The target is a thioredoxin-like protein from Anaeramoeba flamelloides.

Target sequence: MTEFVDLINSIDLKNSECLNSEPNQEITNILKEDEDTNFITSDTDEQLLVNIQFKQKVRVHSIIVRAEGDGTGPQMMKVFQNQFSFGFEEAQSLKPTHKFKLIKRAITEGKLIRFKMVRFSNVGSLHLFFENNLGGGKVTKIKQITVVGVPLETANISKIQSVEEKK

Starting minibinder sequence: QAEPDLSGFPPEFQALYREAMAEGRAWYATLTPEERADEKLMRRENYDPEDKAEFRRLASENPDPQYKTALRDAILYYGAELILAEQ

Computed backbone of the complex, before any changes:
């Protein structure tokens, strides 16, 4: 049985970013598990673009997006992969690999949003375009993003995975 | 909803399909009725007409062992729609 893990250790945090976040709110606010505080809010309008770079190729199984239930939580999430220098112009003009209309309970309770793994079998970077929010306002707020899947290696990725859960 | 007719697919696919669907049913049995309703809503809001064609291609074209995990997860993804419809 394939074991899916939180890919946080596969994320190259130094080369990951969030565009249109409020000043001094870094992407690590929402990628690292930090139960004390952290979130990102959108700055000039409701849109946020989260560019996640991985240290090596991964297979993406699902994502968790946590947000508040006060209308600032994201609604439309367009997902792209393996793009170079990805900004809002590209996010608005390119066809996404997949898109998700998020519902309130999924983001307030942190439910797994399952990807079509056949489309995400060799991901070097993941780009999450949060196009609008549930309340229709000018501020979008995200508390946490968790990417779940399997890291890939160029060789011997078929090592024993079923006993890894004790780590 | 009745399971699709698998007789035209390779025996390895049929075994994988049944294993994956059993796992999916076990997982969905752990959900509350409210959680299942949320799953139904998410799938409805995110319906993709290409899902069935993509599933048929994967099921028919087979595979190479390196795609076995992706095929299993495609079965789980598409099969969740069928499992939810049983309720």
């Amino acid at each position: 049985m394939t074991e899916f893990v939180d890919l946080i250790n596969s994320i190259d945090l130094k080369n990951s970013e969030c565009l249109n976040s409020e000043p001094n709110q870094e992407i690590t606010n929402i990628l690292k598990e930090d139960e004390d505080t952290n979130f990102i809010t959108s700055d000039t309008d409701e849109q946020l673009l989260v560019n996640i770079q991985f240290k090596q190729k991964v297979r993406v199984h699902s994502i968790i997006v946590r947000a508040e239930g006060d209308g600032t939580g994201p609604q439309m999430m367009k997902v792209f992969q393996n793009q170079f220098s990805f900004g809002f112009e590209e996010a608005q003009s390119l066809k996404p690999t997949h898109k998700f209309k998020l519902i309130k309970r999924a983001i307030t309770e942190g439910k797994l949003i399952r990807f079509k793994m056949v489309r995400f079998s060799n991901v070097g970077s993941l780009h999450l375009f949060f196009e609008n929010n549930l309340g229709g306002g000018k501020v979008t707020k995200i508390k946490q993003i968790t990417v779940v899947g399997v890291p890939l290696e160029t060789a011997n990725i078929s090592k024993i995975q079923s006993v890894e859960e004790k780590k | 909803q009745a399971e699709p007719d698998l007789s035209g697919f390779p025996p390895e696919f049929q075994a994988l399909y049944r294993e994956a669907m059993a796992e999916g049913r076990a997982w969905y049995a752990t959900l509350t009725p409210e959680e299942r309703a949320d799953e139904k809503l998410m799938r409805r809001e995110n319906y993709d007409p290409e899902d069935k064609a993509e599933f048929r291609r994967l099921a028919s074209e087979n595979p190479d062992p390196q795609y076995k995990t992706a095929l299993r997860d495609a079965i789980l993804y598409y099969g969740a729609e069928l499992i939810l419809a049983e309720q």

All structures and binding effects described here are predicted by computation, and none is a laboratory measurement.

In the first round, D38E+E45D seems to diminish predicted affinity. Both positions lie on binder helix 2, where D38 rests against target I103 and forms a salt bridge with R105, while E45 pairs with target K101. The mutations preserve charge but alter reach, which may matter for an ion pair. The variant has no reliable pose in which to test that idea, and the starting design remains the template.

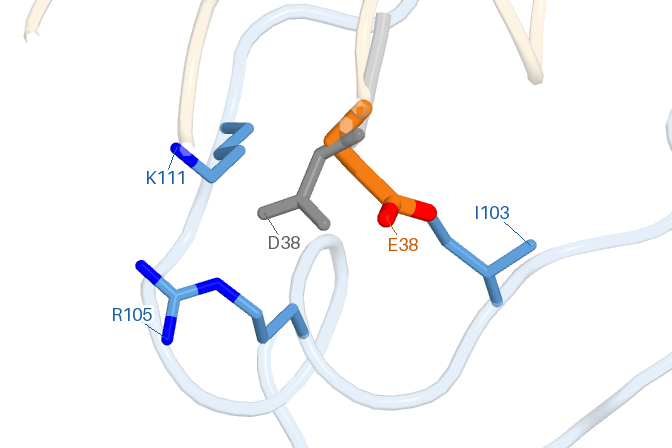
D38E (old side chain gray, new orange) near target I103, R105 and K111 (blue), with the variant laid onto the earlier pose. Only one of the repeated predictions is pictured each time, with dashes for its possible hydrogen bonds; a bond that most other predictions lack is treated as absent in the text.

Round 2 introduces L41Y+E45K, and the predicted direction of binding is downward. Binder L41 ordinarily lies against target I103, where tyrosine may be too bulky, and a lysine at 45 would bring a positive charge toward target K101. Both explanations are tentative because the complex cannot be modelled with confidence. The template is unchanged.

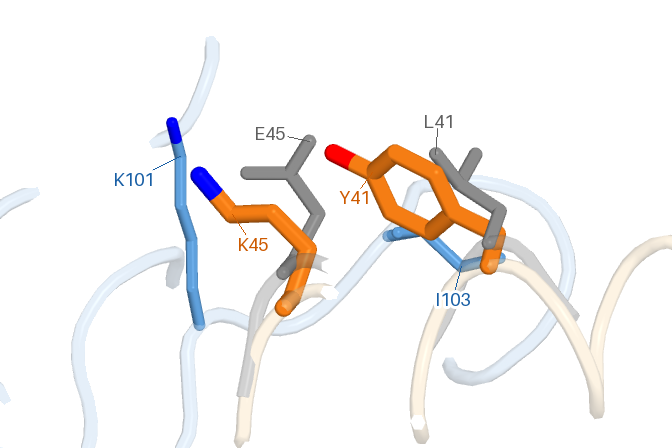
L41Y+E45K near target K101 and I103, with the variant superposed on the earlier pose.

Under E35L+R43H+E50D+A74P, in round 3, computed affinity moves downward. In the template, binder E35, E50 and A74 only graze target K111, R119 and V118, respectively, and R43 has no lasting contact. These marginal contacts explain little, and the variant's placement is uncertain. Proline could distort helix 4, but its effect is not isolated. The mutations are discarded.

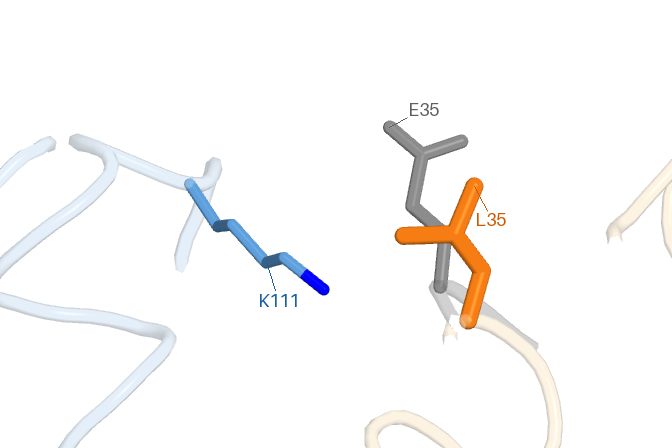
E35L beside target K111.

In round 4, the calculations suggest that E45Q+A70P is roughly neutral for binding. Glutamine at 45 still lies against target K101 but cannot form the salt bridge, while proline at 70, in helix 4, loosens the contact that alanine makes with target V118. Unless the two effects offset each other, the ion pair with K101 contributes little. The template stays as it is.

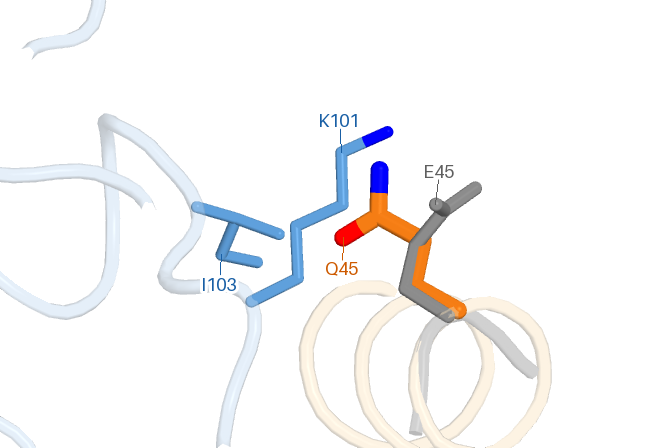
E45Q with target K101 and I103.

In round 5, E45L+A74D seems to enhance predicted affinity greatly. Leucine at 45 gives up the salt bridge but stays against target K101. Where A74 only brushes target V118, aspartate sits against K116 and M117 and hydrogen-bonds to the backbone of M117 and V118. A short carboxylate is well suited to accepting bonds from exposed backbone amides, so it plausibly anchors helix 4, although the two mutations are not tested apart.

Elsewhere, binder D48, L71 and D73 gain contact with target H98, V118 and F4, respectively, while binder E54 leaves V118 and Y77 leaves K116. This variant becomes the template.

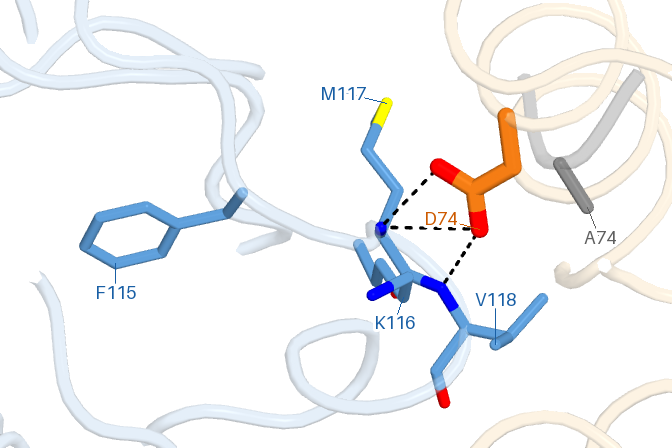
A74D alongside target F115, K116, M117 and V118.

For E34I+D51R+E54K+Y67L, in round 6, predicted binding is sharply lower. Binder E34 forms a salt bridge with target R105, and D51, in helix 3, pairs with target K116 and R119. E54 and Y67 touch the target only lightly. Removing one acid and turning the others into bases probably sets the binder against a positively charged surface, though no dependable pose emerges to confirm this. The template is kept.

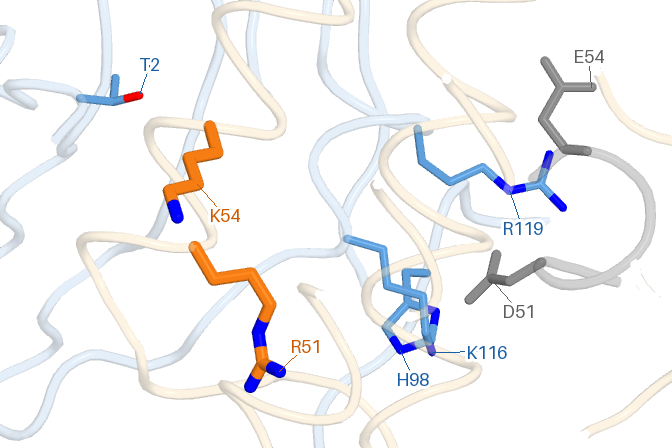
D51R+E54K with target T2, H98, K116 and R119, the variant placed on the earlier pose.

Under E35M+M42Y+T69N+D74E, in round 7, modelled affinity falls. Methionine at 35 reaches target R105, tyrosine at 42 adds K111 to the existing contact with I103, and position 69 moves from target T2 to F4. Glutamate at 74, however, keeps none of the aspartate's steady contacts, suggesting that the backbone site needs the shorter acid. The pose also shifts: binder E39 replaces D38 as the partner of target K111, and N46 loses its hydrogen bond to target H98. No single cause can be assigned, and the variant is set aside.

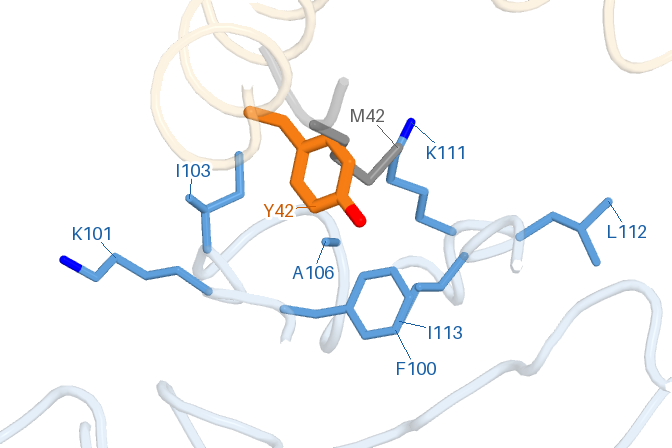
M42Y among target F100, K101, I103, A106, K111, L112 and I113.

According to the calculations for round 8, D38V+A70Q appears to compromise binding severely. Valine cannot reproduce the salt bridges from binder D38 to target R105 and K111. A70 fits against target M117 and V118, where there may be too little room for glutamine. Without a trustworthy pose these possibilities cannot be separated, and the template stands.

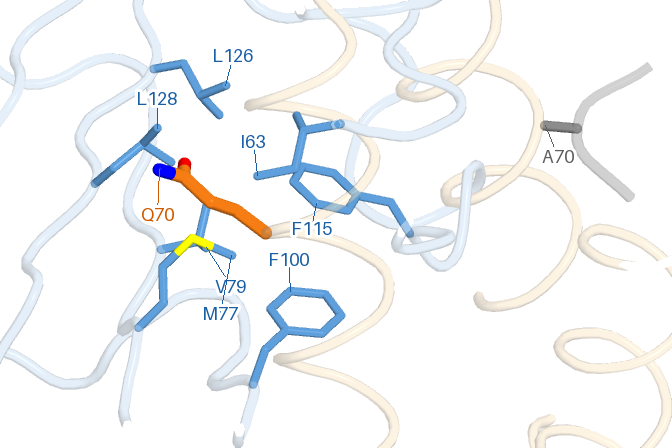
A70Q with target I63, M77, V79, F100, F115, L126 and L128, the variant laid onto the earlier pose.

In round 9, T32S+Y47N+L58V+Y78W seems to enhance computed affinity. Loop position 47, previously without a stable contact, now hydrogen-bonds through asparagine to target K116. Tryptophan at 78 continues to lie against that lysine, although the tyrosine's hydrogen bond to the backbone of target R114 is lost. Valine at 58 maintains contact with target V118, position 32 stays out of the interface, and binder L45 withdraws from target K101. Pairing a polar partner for the K116 amine with a broad ring for its aliphatic stem may explain the gain. The whole set is carried forward.

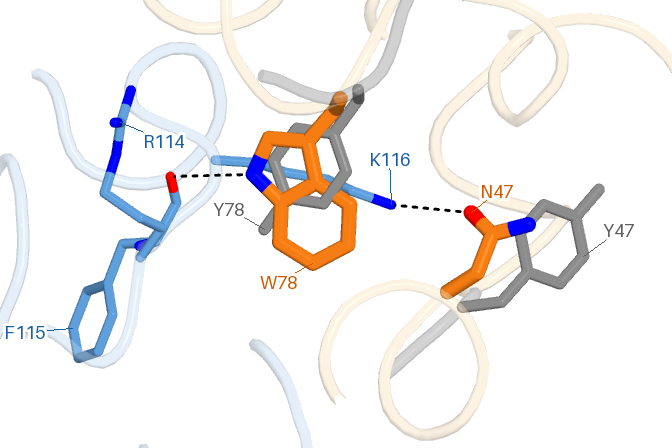
Y47N+Y78W around target R114, F115 and K116.

Round 10 tests L71A+Y77R, and predicted binding turns steeply downward. Shortening binder L71 removes most of its contact with target V118. Arginine at 77 hydrogen-bonds to target H61, but puts a positive charge close to R114, against which the tyrosine had rested. Binder E54 gains a salt bridge with target R119, whereas N46, N47 and T69 lose interactions with target H98, K116 and T2, respectively. Lost packing and charge repulsion probably outweigh the new bonds, and the template is retained.

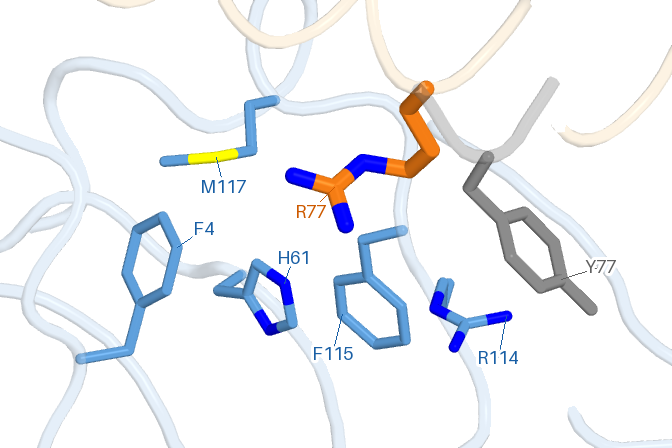
Y77R near target F4, H61, R114, F115 and M117.

Under K52R+D73N, in round 11, predicted affinity moves upward. Neither residue at 52 engages the target steadily. Asparagine at 73 preserves the aspartate's contacts with target F4 and M117 but loses a backbone hydrogen bond with R114, and binder T69 now also meets F4. A neutral amide may be cheaper than a carboxylate to bury beside these nonpolar residues, though the contacts alone do not settle the matter. Both mutations enter the template.

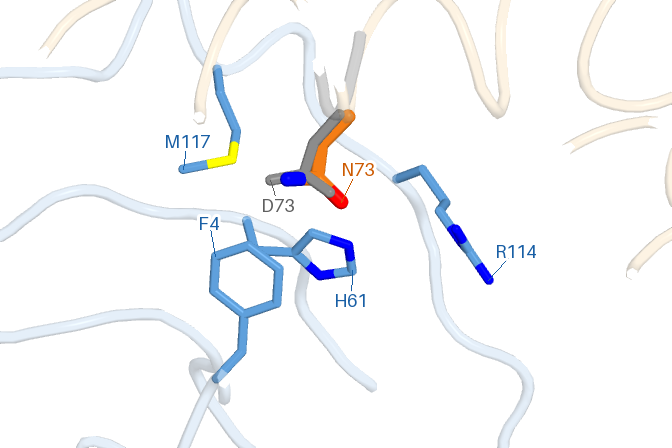
D73N with target F4, H61, R114 and M117.

In round 12, the modelling indicates that D38Y+M42F+R72L+W78Q compromises binding heavily. Tyrosine removes the charge with which binder D38 engages target R105 and K111, phenylalanine replaces a flexible methionine against I103, and glutamine takes away the ring beside K116. Binder R72 has no persistent contact to lose. Several of these changes could contribute, but no credible pose is obtained, and none is adopted.

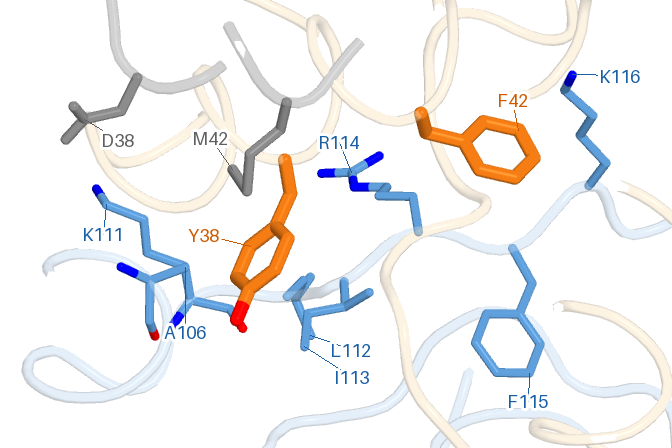
D38Y+M42F with target A106 and K111 through K116, the variant superposed on the earlier pose.

In round 13, T30S+E54Y+Y67L+L76A seems to enhance predicted affinity. Tyrosine at 54 keeps the contact with target R119 and extends it to V118, which leucine at 67 now reaches as well. Positions 30 and 76 remain out of contact. Binder F55 settles against target K116 and R119, while D51 loses a hydrogen bond to target H98 and T69 leaves F4. Fuller nonpolar enclosure of V118 is a reasonable explanation, and the presence of Y67L here suggests that the loss in round 6 arose mainly from the charge changes. This variant becomes the template.

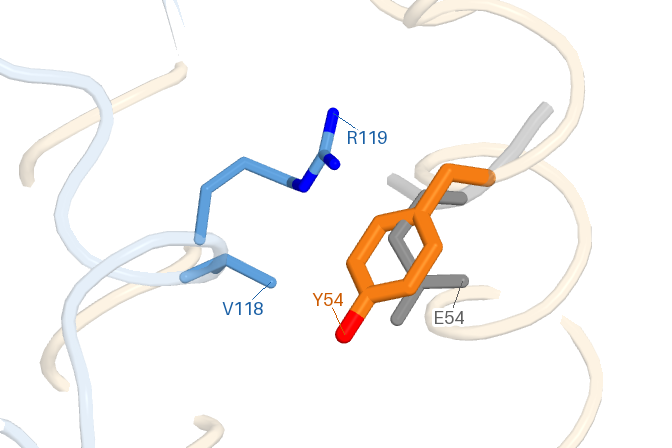
E54Y beside target V118 and R119.

For N46F+A70G, in round 14, the computed direction is strongly downward. Binder N46, on helix 2, lies against target F100 and makes backbone-mediated hydrogen bonds with H98 and K101. Phenylalanine trades these for packing against H98 and K99. Glycine at 70 scarcely reaches target M117 and V118 and tends to destabilize helices, and binder F55 loses contact with target R119. Either mutation could account for the decline, and the template is unchanged.

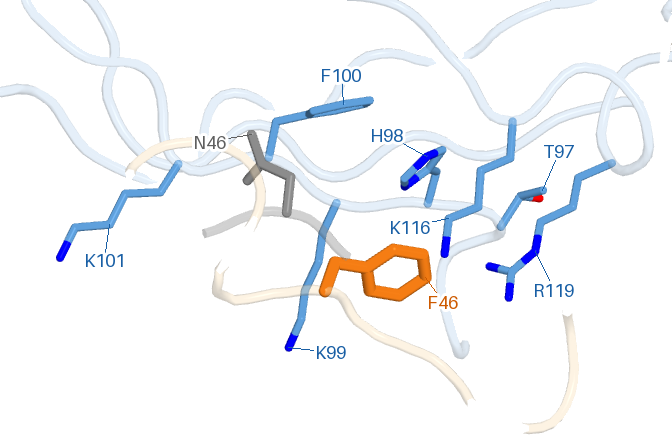
N46F with target T97 through K101, K116 and R119.

Under W27F+L45M+N47V+F55L, in round 15, expected affinity declines. Valine at 47 cannot form the asparagine's hydrogen bond to target K116, and leucine at 55 keeps V118 but releases K116 and R119. Position 27 remains marginal, near target R114. Methionine at 45 packs more fully on target K101 and I103, and binder N46 and D51 gain hydrogen bonds to target K116 and H98, respectively. These additions apparently fail to offset the losses at 47 and 55, and the variant is dropped.

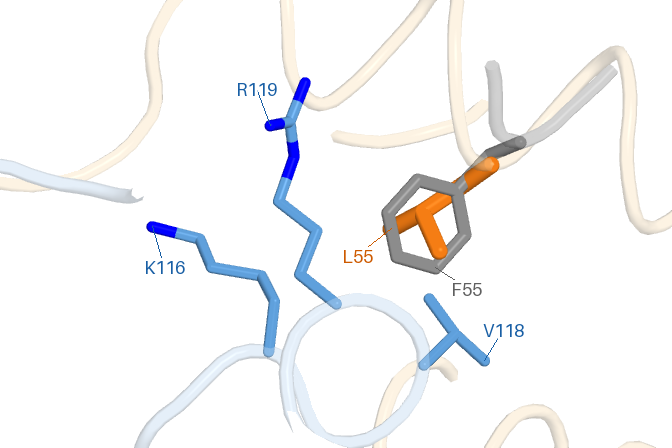
F55L with target K116, V118 and R119.

By the calculations for round 16, Q66E+D74Y appears to compromise binding greatly. Position 66 exchanges a hydrogen bond to target R59 for contact with V118. Tyrosine at 74 still touches target K116 but loses the hydrogen bonds to the M117 and V118 backbone. The pose shifts, giving binder M42, N46 and Y54 new contacts while breaking the bond from N47 to target K116 and the salt bridge from D51 to target R119. As in round 7, replacing D74 accompanies a displaced binder, which supports an anchoring role without isolating it. The template is retained.

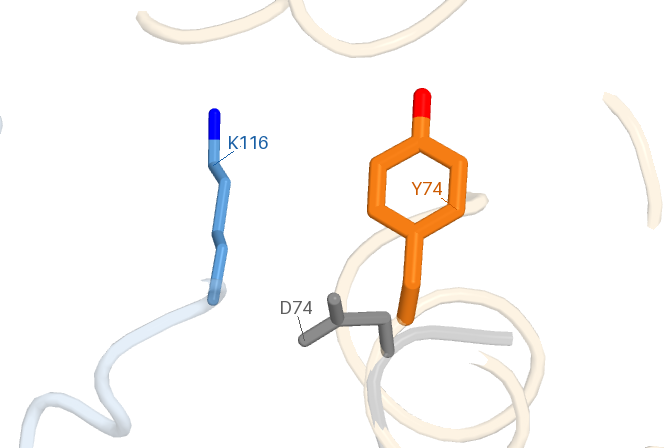
D74Y beside target K116, with the old binder laid onto the new pose.

The best design is therefore the template from round 13, which combines the mutations of rounds 5, 9, 11 and 13. It is predicted to bind far better than the starting design, with a confidently modelled interface.

Final sequence: QAEPDLSGFPPEFQALYREAMAEGRAWYASLSPEERADEKLMRRLNNDPEDRAYFRRVASENPDPQLKTALRNDIAYWGAELILAEQ

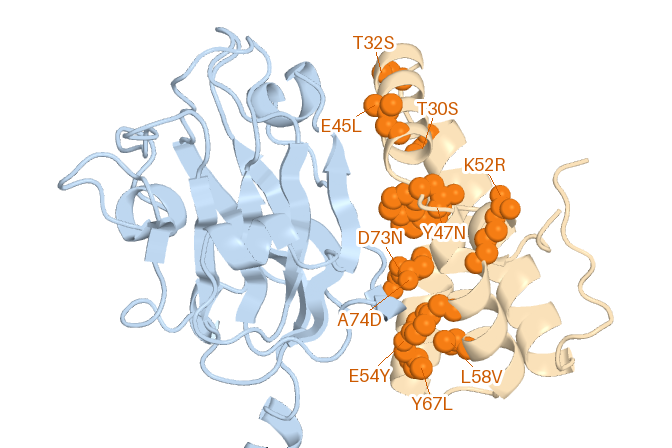
The whole final complex, with the target pale blue, the binder pale orange and side chains that differ from the start as orange spheres.

The predictions favor a binder organized around target K116 to R119, although each preference is inferred from mutations made in combination. Aspartate at binder position 74 bonds to the backbone of this segment, and a small alanine at 70 fits beside it. Target V118 is best surrounded by nonpolar surface, here from Y54, F55, V58, L67 and L71. Target K116 suits polar partners at 47 and 51 together with aromatic rings at 55 and 78, and neutral asparagine at 73 suits target F4 and M117. On helix 2, the favored arrangement keeps acids at 34 and 38 facing target R105, with D38 also reaching K111, aliphatic residues at 41 and 42 against I103, and asparagine at 46 bonding to the K101 backbone. An acid at 45 appears unnecessary.

The predictions weigh against positive charges facing target K101, R114, K116 or R119, replacement of D38 or N46, longer or bulkier residues at 74, glycine or glutamine at 70, and smaller side chains at 55 and 71.